Student: What surface does this minibinder cover on its target, the DUF1905 domain-containing protein from Hymenobacter?

Target sequence: MESFQAEQKFEAVIEADSADGGLFVAVPFSVQEMYGTKGKLPVQTTLDGFPYRTTLAPLGDGHHGLPVPREVRRALGKTVGDTLRVALRHAPEVHVVTLPPDLAGALDAAPAARTFFETLPRPDQRDYVRWLDGAKTTEGRTQRLATTIQRLRNGQKRA

Starting binder: MSEERRAAYYRLLEEMEDFFAENVEWFRNLDEAGAELLEALLEAGQAFDDGIEADDPRVEAYKREFLRLLDRMKELRRASQ

Here is the predicted structure of the unmutated complex.
Amino acid sequence: MESFQAEQKFEAVIEADSADGGLFVAVPFSVQEMYGTKGKLPVQTTLDGFPYRTTLAPLGDGHHGLPVPREVRRALGKTVGDTLRVALRHAPEVHVVTLPPDLAGALDAAPAARTFFETLPRPDQRDYVRWLDGAKTTEGRTQRLATTIQRLRNGQKRA
Amino acid sequence: MSEERRAAYYRLLEEMEDFFAENVEWFRNLDEAGAELLEALLEAGQAFDDGIEADDPRVEAYKREFLRLLDRMKELRRASQ
């Protein structure tokens, strides 16, 4: 049995977590039945159209909750008791930043640089890959690769 | 830390909230790269907020990363105009 619709759409009421007062919406379907996990599920969502990537968290009763961060609900003018229109899809861990083989090999050869690179947020990782891929000649790419490794050894972001 | 310093930190987080509220429709139209930058910004804001609450000695580093990402998002907004 496979129920892998690319996107689930529903409306849900914003609730407060009794333990910590954090705001969430209850997911109105079984994540276990639909996606095969009892644990956290990474998702890409829109909340009233506002994009929001997060993880669904188990509520302890076989259901999951979608956290609603303060910054987003303030932007939407909503609070506990209000209804959100949610669009949600499973966003399995995909290397959002695809490493070119030469960068991957150079990082393998430079453990300190690799360690720092892996601590960077994905946008910063992507900045390095984009800069490398923007080289117009093989020689330029080789020089940018060497510069990338040197910057990473020094704990430097591209920008 | 002093209450004055704590209040100053919270004003920076409020700047992000105001930016979101002023640009809701633009955020609704972000592409995937913009959404990833937004995710990073929200994570940095949470780390900064947590650091303020805990009086974390690293709070200035959390502030700096938060502001860097907020500035990147604002630059992206300006470039889209």

Tutor: The binder's first two helices lie across a target strand carrying Phe50, Pro51, Tyr52 and Arg53, the loop before it, and a target helix carrying Arg70, Glu71, Arg74 and Ala75. The surface mixes nonpolar rings with charged side chains. Every structure and binding outcome here is a computed prediction, with no measurement behind it. Each round is compared with the parent, meaning the best design so far.

Student: Should I prioritize Q46H when choosing which binders to make?

Tutor: Yes, predicted binding rises. Gln46, on the binder's second helix, has no steady contact with the target, whereas histidine rests against the target's Glu71 and hydrogen bonds to it. The ring probably helps by offering both a flat face and a hydrogen bond donor. This variant becomes the parent.

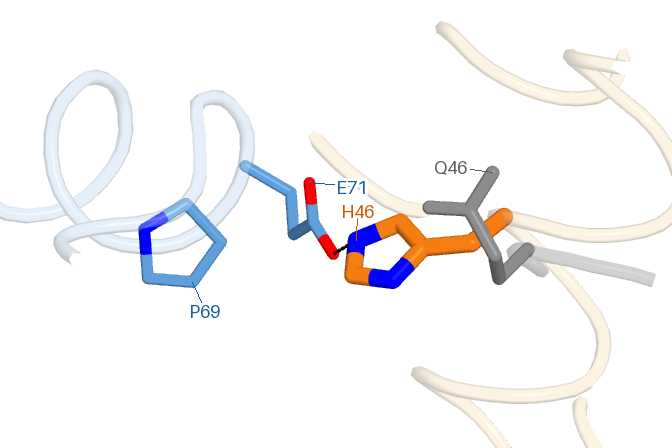
Q46H near the target's Pro69 and Glu71, with the old side chain gray, the new one orange and target residues blue. Dashes in these pictures mark polar contacts in a single prediction; the text follows the consensus of the predictions, so the two can differ.

Student: Does binding rise after R28E?

Tutor: No, it is predicted to fall sharply. Arg28, on the binder's first helix, hydrogen bonds to the backbone of the target's Asp48 and lies against Gly49. Glutamate cannot donate that bond and would bring negative charge near an aspartate. That explanation is an inference, since the variant has no reliable bound pose. The parent stays.

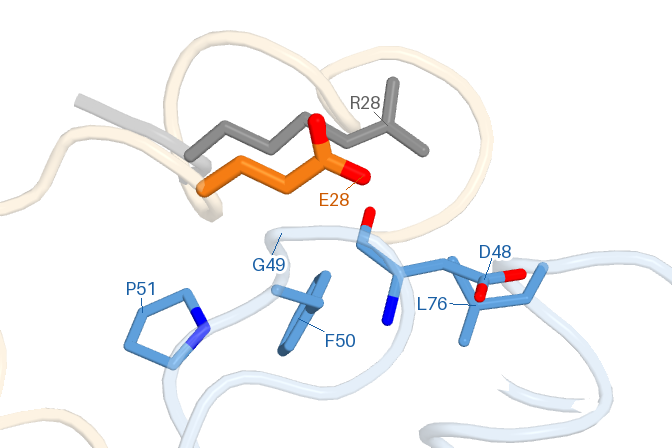
R28E laid onto the parent's pose, with target residues Asp48, Gly49 and Phe50.

Student: Would swapping the parent for the R28N variant improve our hit?

Tutor: No, the prediction is a large setback, so Arg28 is kept. Again the binder cannot be placed with confidence. Asparagine is neutral, so charge repulsion cannot account for both results. It may simply fail to replace arginine's contacts with the target's Asp48 and Gly49.

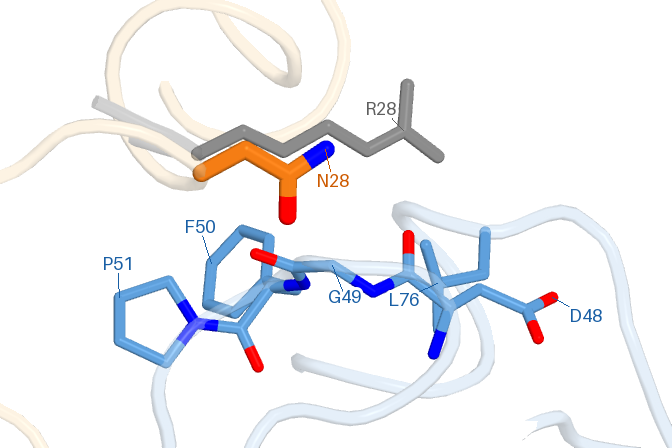
R28N laid onto the parent's pose, beside the target's Asp48, Gly49 and Phe50.

Student: Does M16Q make this a better or a worse binder?

Tutor: A far worse one, by prediction. Met16, on the binder's first helix, leans on the target's Glu71, and with glutamine no dependable pose emerges. The two side chains are similar in length, which suggests that methionine's nonpolar character matters, perhaps for covering the carbon stem of Glu71. Met16 stays.

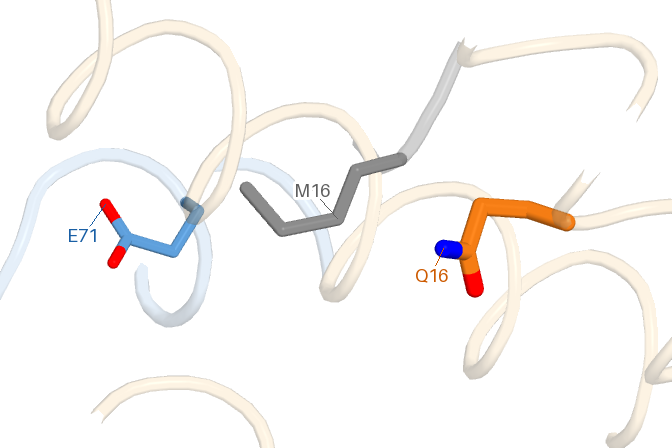
M16Q superimposed on the parent's pose, with the target's Glu71.

Student: What's the binding outcome of F27I?

Tutor: A predicted improvement. Phe27, on the binder's first helix, touches the target's Phe50, while isoleucine reaches both Phe50 and Pro51. The smaller, branched side chain seems to fit this nonpolar patch better. A salt bridge also appears between the binder's Glu65 and the target's Arg114, and may contribute. Ile27 is carried forward.

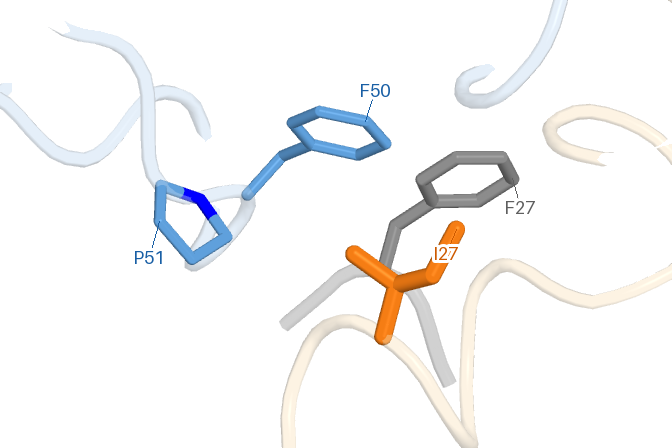
F27I with the target's Phe50 and Pro51.

Student: Should E36W move up my list of binders to make?

Tutor: There is no particular reason, as predicted binding is about unchanged. In this parent, Glu36 on the second helix forms a salt bridge with the target's Arg122. Tryptophan lies against that arginine instead, and the binder's Tyr62 loses contact with the target's Pro101. Gains and losses may roughly cancel, and the parent stands.

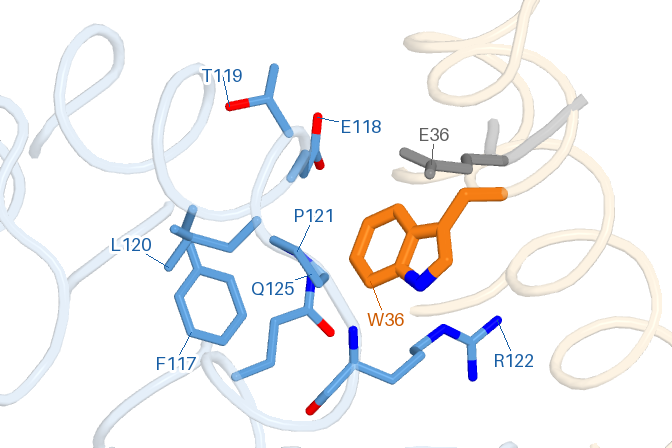
E36W near the target's Pro121, Arg122 and Gln125.

Student: Tell me whether binding rises after L42R.

Tutor: No, computed binding falls steeply. Leu42, on the binder's second helix, sits against the target's Glu71. Arginine might look like a natural partner for that acid, but the variant has no trustworthy pose. A long, charged side chain probably fits poorly so near the target's nonpolar rings. The substitution is dropped.

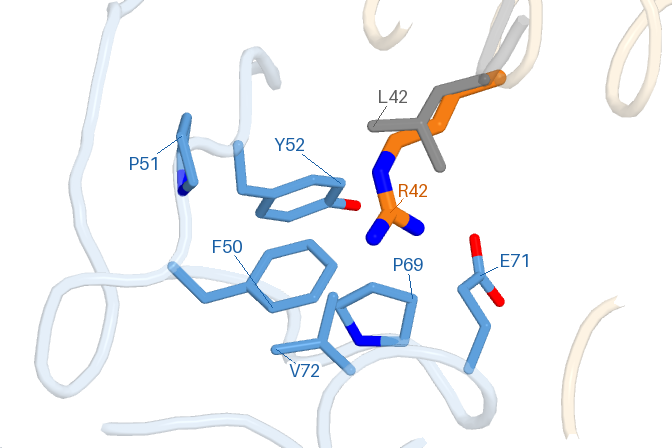
L42R laid onto the parent's pose, among the target's Phe50, Tyr52, Pro69 and Glu71.

Student: Would the R28T variant be an improvement on the parent?

Tutor: No, it is predicted to be a lateral change. Threonine gives up the hydrogen bond to the target's Asp48 backbone, keeps contact with Gly49 and adds Phe50. Elsewhere, the binder's Glu39 leaves the target's Val96. Threonine's methyl group may supply packing that glutamate and asparagine cannot, although those two are tested in a parent without Ile27. Arg28 remains.

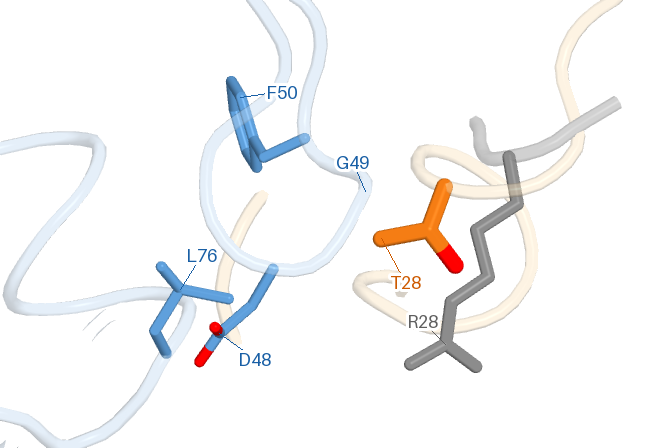
R28T with the target's Asp48, Gly49, Phe50 and Leu76.

Student: Is the binder better or worse with F20N?

Tutor: Worse, as modelled. Phe20, on the binder's first helix, spans the target's Phe50 and Glu71, while asparagine only grazes Ala75. The pose shifts, with the binder's Met16 losing the target's Glu71 and the binder's Glu39 and Glu43 losing the target's Val96. The large ring apparently helps seat the whole binder, and it is kept.

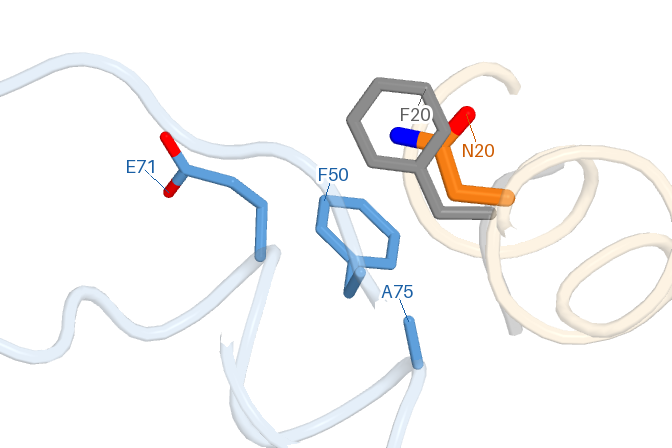
F20N with the target's Phe50, Glu71 and Ala75.

Student: What happens to binding with E39F?

Tutor: A large improvement is predicted. In the parent, Glu39 on the second helix touches only the target's Val96. Phenylalanine instead lies across the target's Gln44, Pro51, Tyr52 and Arg53, and the binder's Glu36 gains a salt bridge to Arg53. A broad aromatic face likely covers this strand surface better than a carboxylate, which prefers water. This is the new parent.

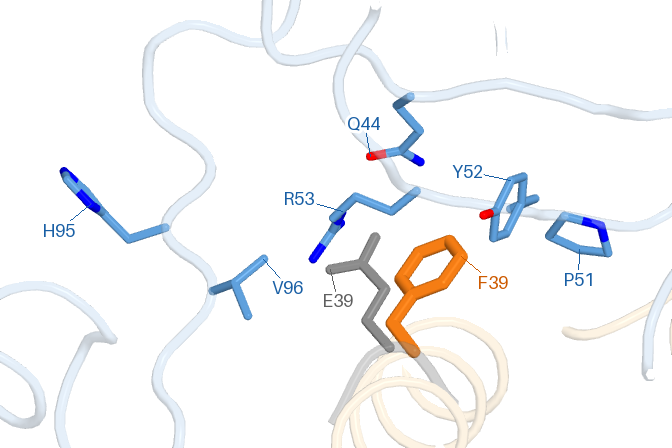
E39F with the target's Gln44, Pro51, Tyr52, Arg53 and Val96.

Student: Does R72E deserve priority?

Tutor: Not especially, since expected binding is much the same. Arg72, on the binder's third helix, just brushes the target's Glu118, and glutamate makes no lasting contact. The binder's Arg68 also loses its salt bridge to Glu118, which suggests that this pairing contributes little. The parent is unchanged.

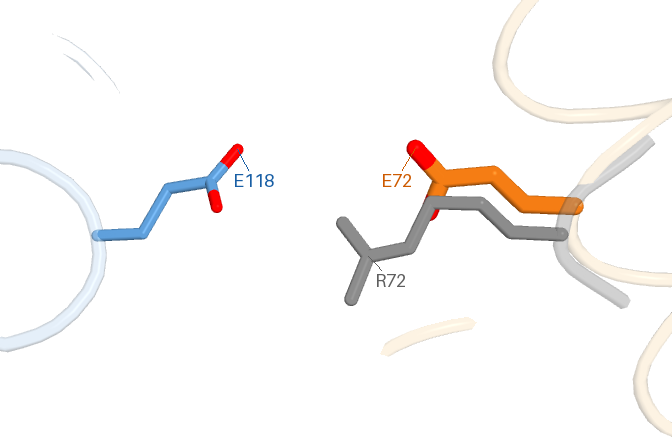
R72E with the target's Glu118.

Student: Does binding rise when L42M and Y62W are made together?

Tutor: Yes, it is predicted to rise. Met42 keeps leucine's contact with the target's Glu71 and adds Tyr52, plausibly because it is flexible and still nonpolar. On the binder's third helix, Tyr62 touches the target's Pro101, while Trp62 has no steady partner. A close approach of like charges, the binder's Glu17 and the target's Glu71, also disappears. This round cannot divide the credit between the substitutions, and both are carried forward.

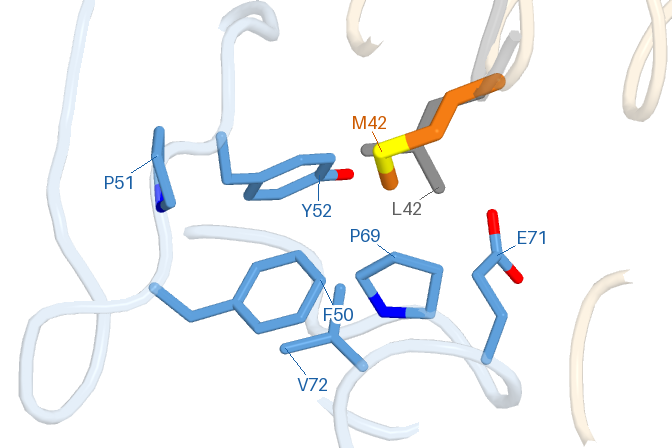
L42M among the target's Phe50, Tyr52, Pro69 and Glu71.

Student: Would trading the parent for a variant with R64K and R68N improve our hit?

Tutor: No, the predictions make it a sideways move. Both positions are on the binder's third helix, and neither holds a target contact in this parent or in the variant. The pose shifts without evident benefit, and neither substitution is kept.

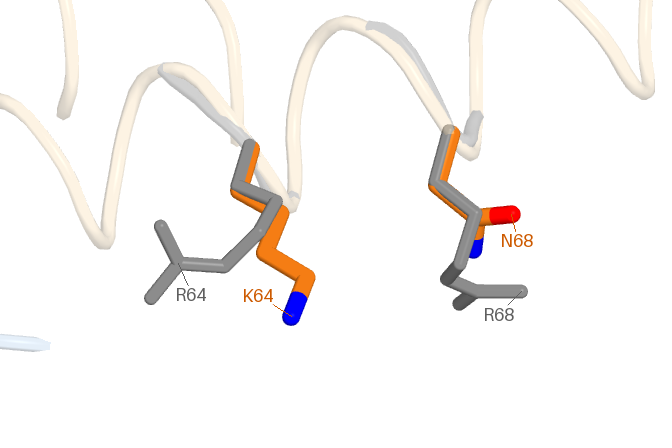
R64K and R68N, with the old binder laid onto the new pose and no target residue close enough to draw.

Student: How about E65V: a better binder or a worse one?

Tutor: A worse one, according to the prediction. Glu65, on the binder's third helix, has no stable target contact in this parent, and neither does valine. The pose shifts, bringing the binder's Leu38 onto the target's Phe50 and the binder's Glu17 near the target's Glu71. Repulsion between those acids may matter, but contacts at position 65 do not explain the result. Glu65 stays.

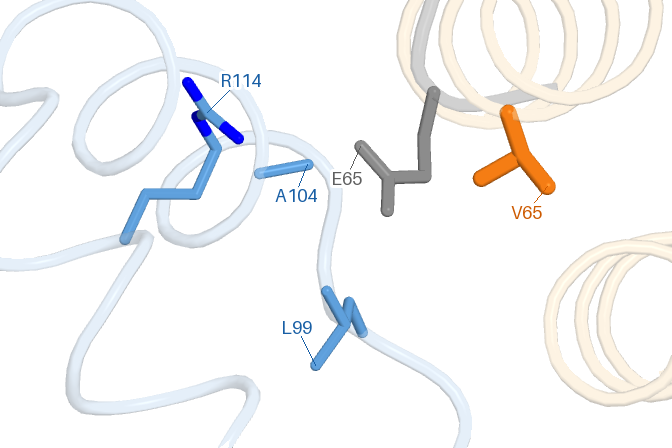
E65V with the target's Leu99, Ala104 and Arg114.

Student: What's the outcome for E14Y?

Tutor: No meaningful shift in predicted binding. Glu14, on the binder's first helix, skims the target's Arg74, and tyrosine makes only glancing contact with Arg70 and Arg74. The binder's Ala61 also picks up the target's Pro101. The ring probably sits too far out to bury much surface, and it is not adopted.

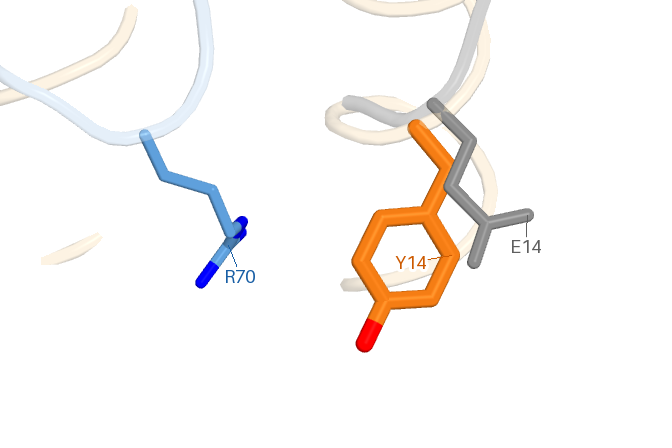
E14Y with the target's Arg70.

Student: Should I prioritize W62H?

Tutor: There is no particular reason, because modelled binding stays level. Neither tryptophan nor histidine at this third-helix position engages the target steadily, so there seems to be little to gain or lose. Trp62 is retained.

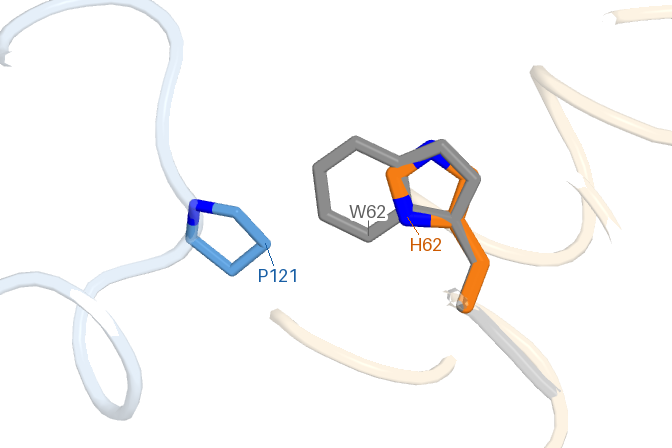
W62H, with the old binder laid onto the new pose, near the target's Pro121.

Student: Which design is best overall?

Tutor: The one carrying Q46H, F27I, E39F, L42M and Y62W. It is predicted to bind far better than the start, with a confidently modelled interface.

Its sequence: MSEERRAAYYRLLEEMEDFFAENVEWIRNLDEAGAELLFALMEAGHAFDDGIEADDPRVEAWKREFLRLLDRMKELRRASQ

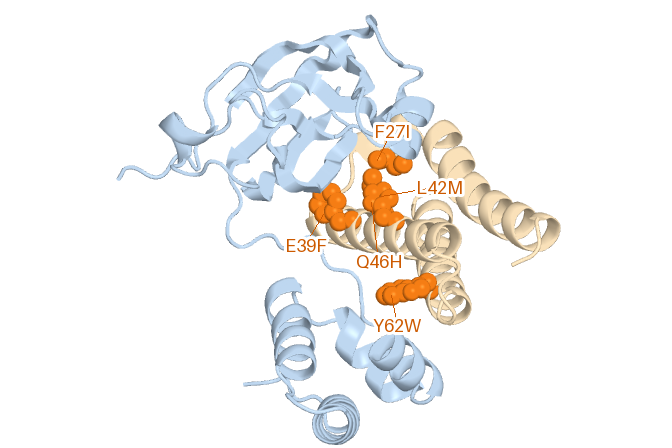
The whole final complex, with the target pale blue, the binder pale orange and side chains that differ from the start as orange spheres.

Student: So what does this target want from a binder?

Tutor: The predictions favor nonpolar cover for the target's strand from Phe50 to Arg53. The binder supplies it with aromatic rings at 20 and 39, branched side chains at 27 and 38, and methionine at 42. Around the target's Glu71, they favor packing from the binder's Met16, Phe20 and Met42, plus a hydrogen bond from His46. The binder's Val24 covers the target's Ala75, and either arginine or threonine at binder position 28 suits the target's Gly49 loop.

Salt bridges complete the modelled interface, though their individual worth is uncertain. The binder's Glu17 pairs with the target's Arg70 and Arg74, its Asp18 with Arg74, and its Glu36 and Glu43 with Arg53.

The predictions argue against polar amides at binder positions 16 and 20, glutamate or asparagine at 28, and arginine at 42. Most substitutions tried on the third helix matter little, but valine at 65 is disfavored even without a steady target contact.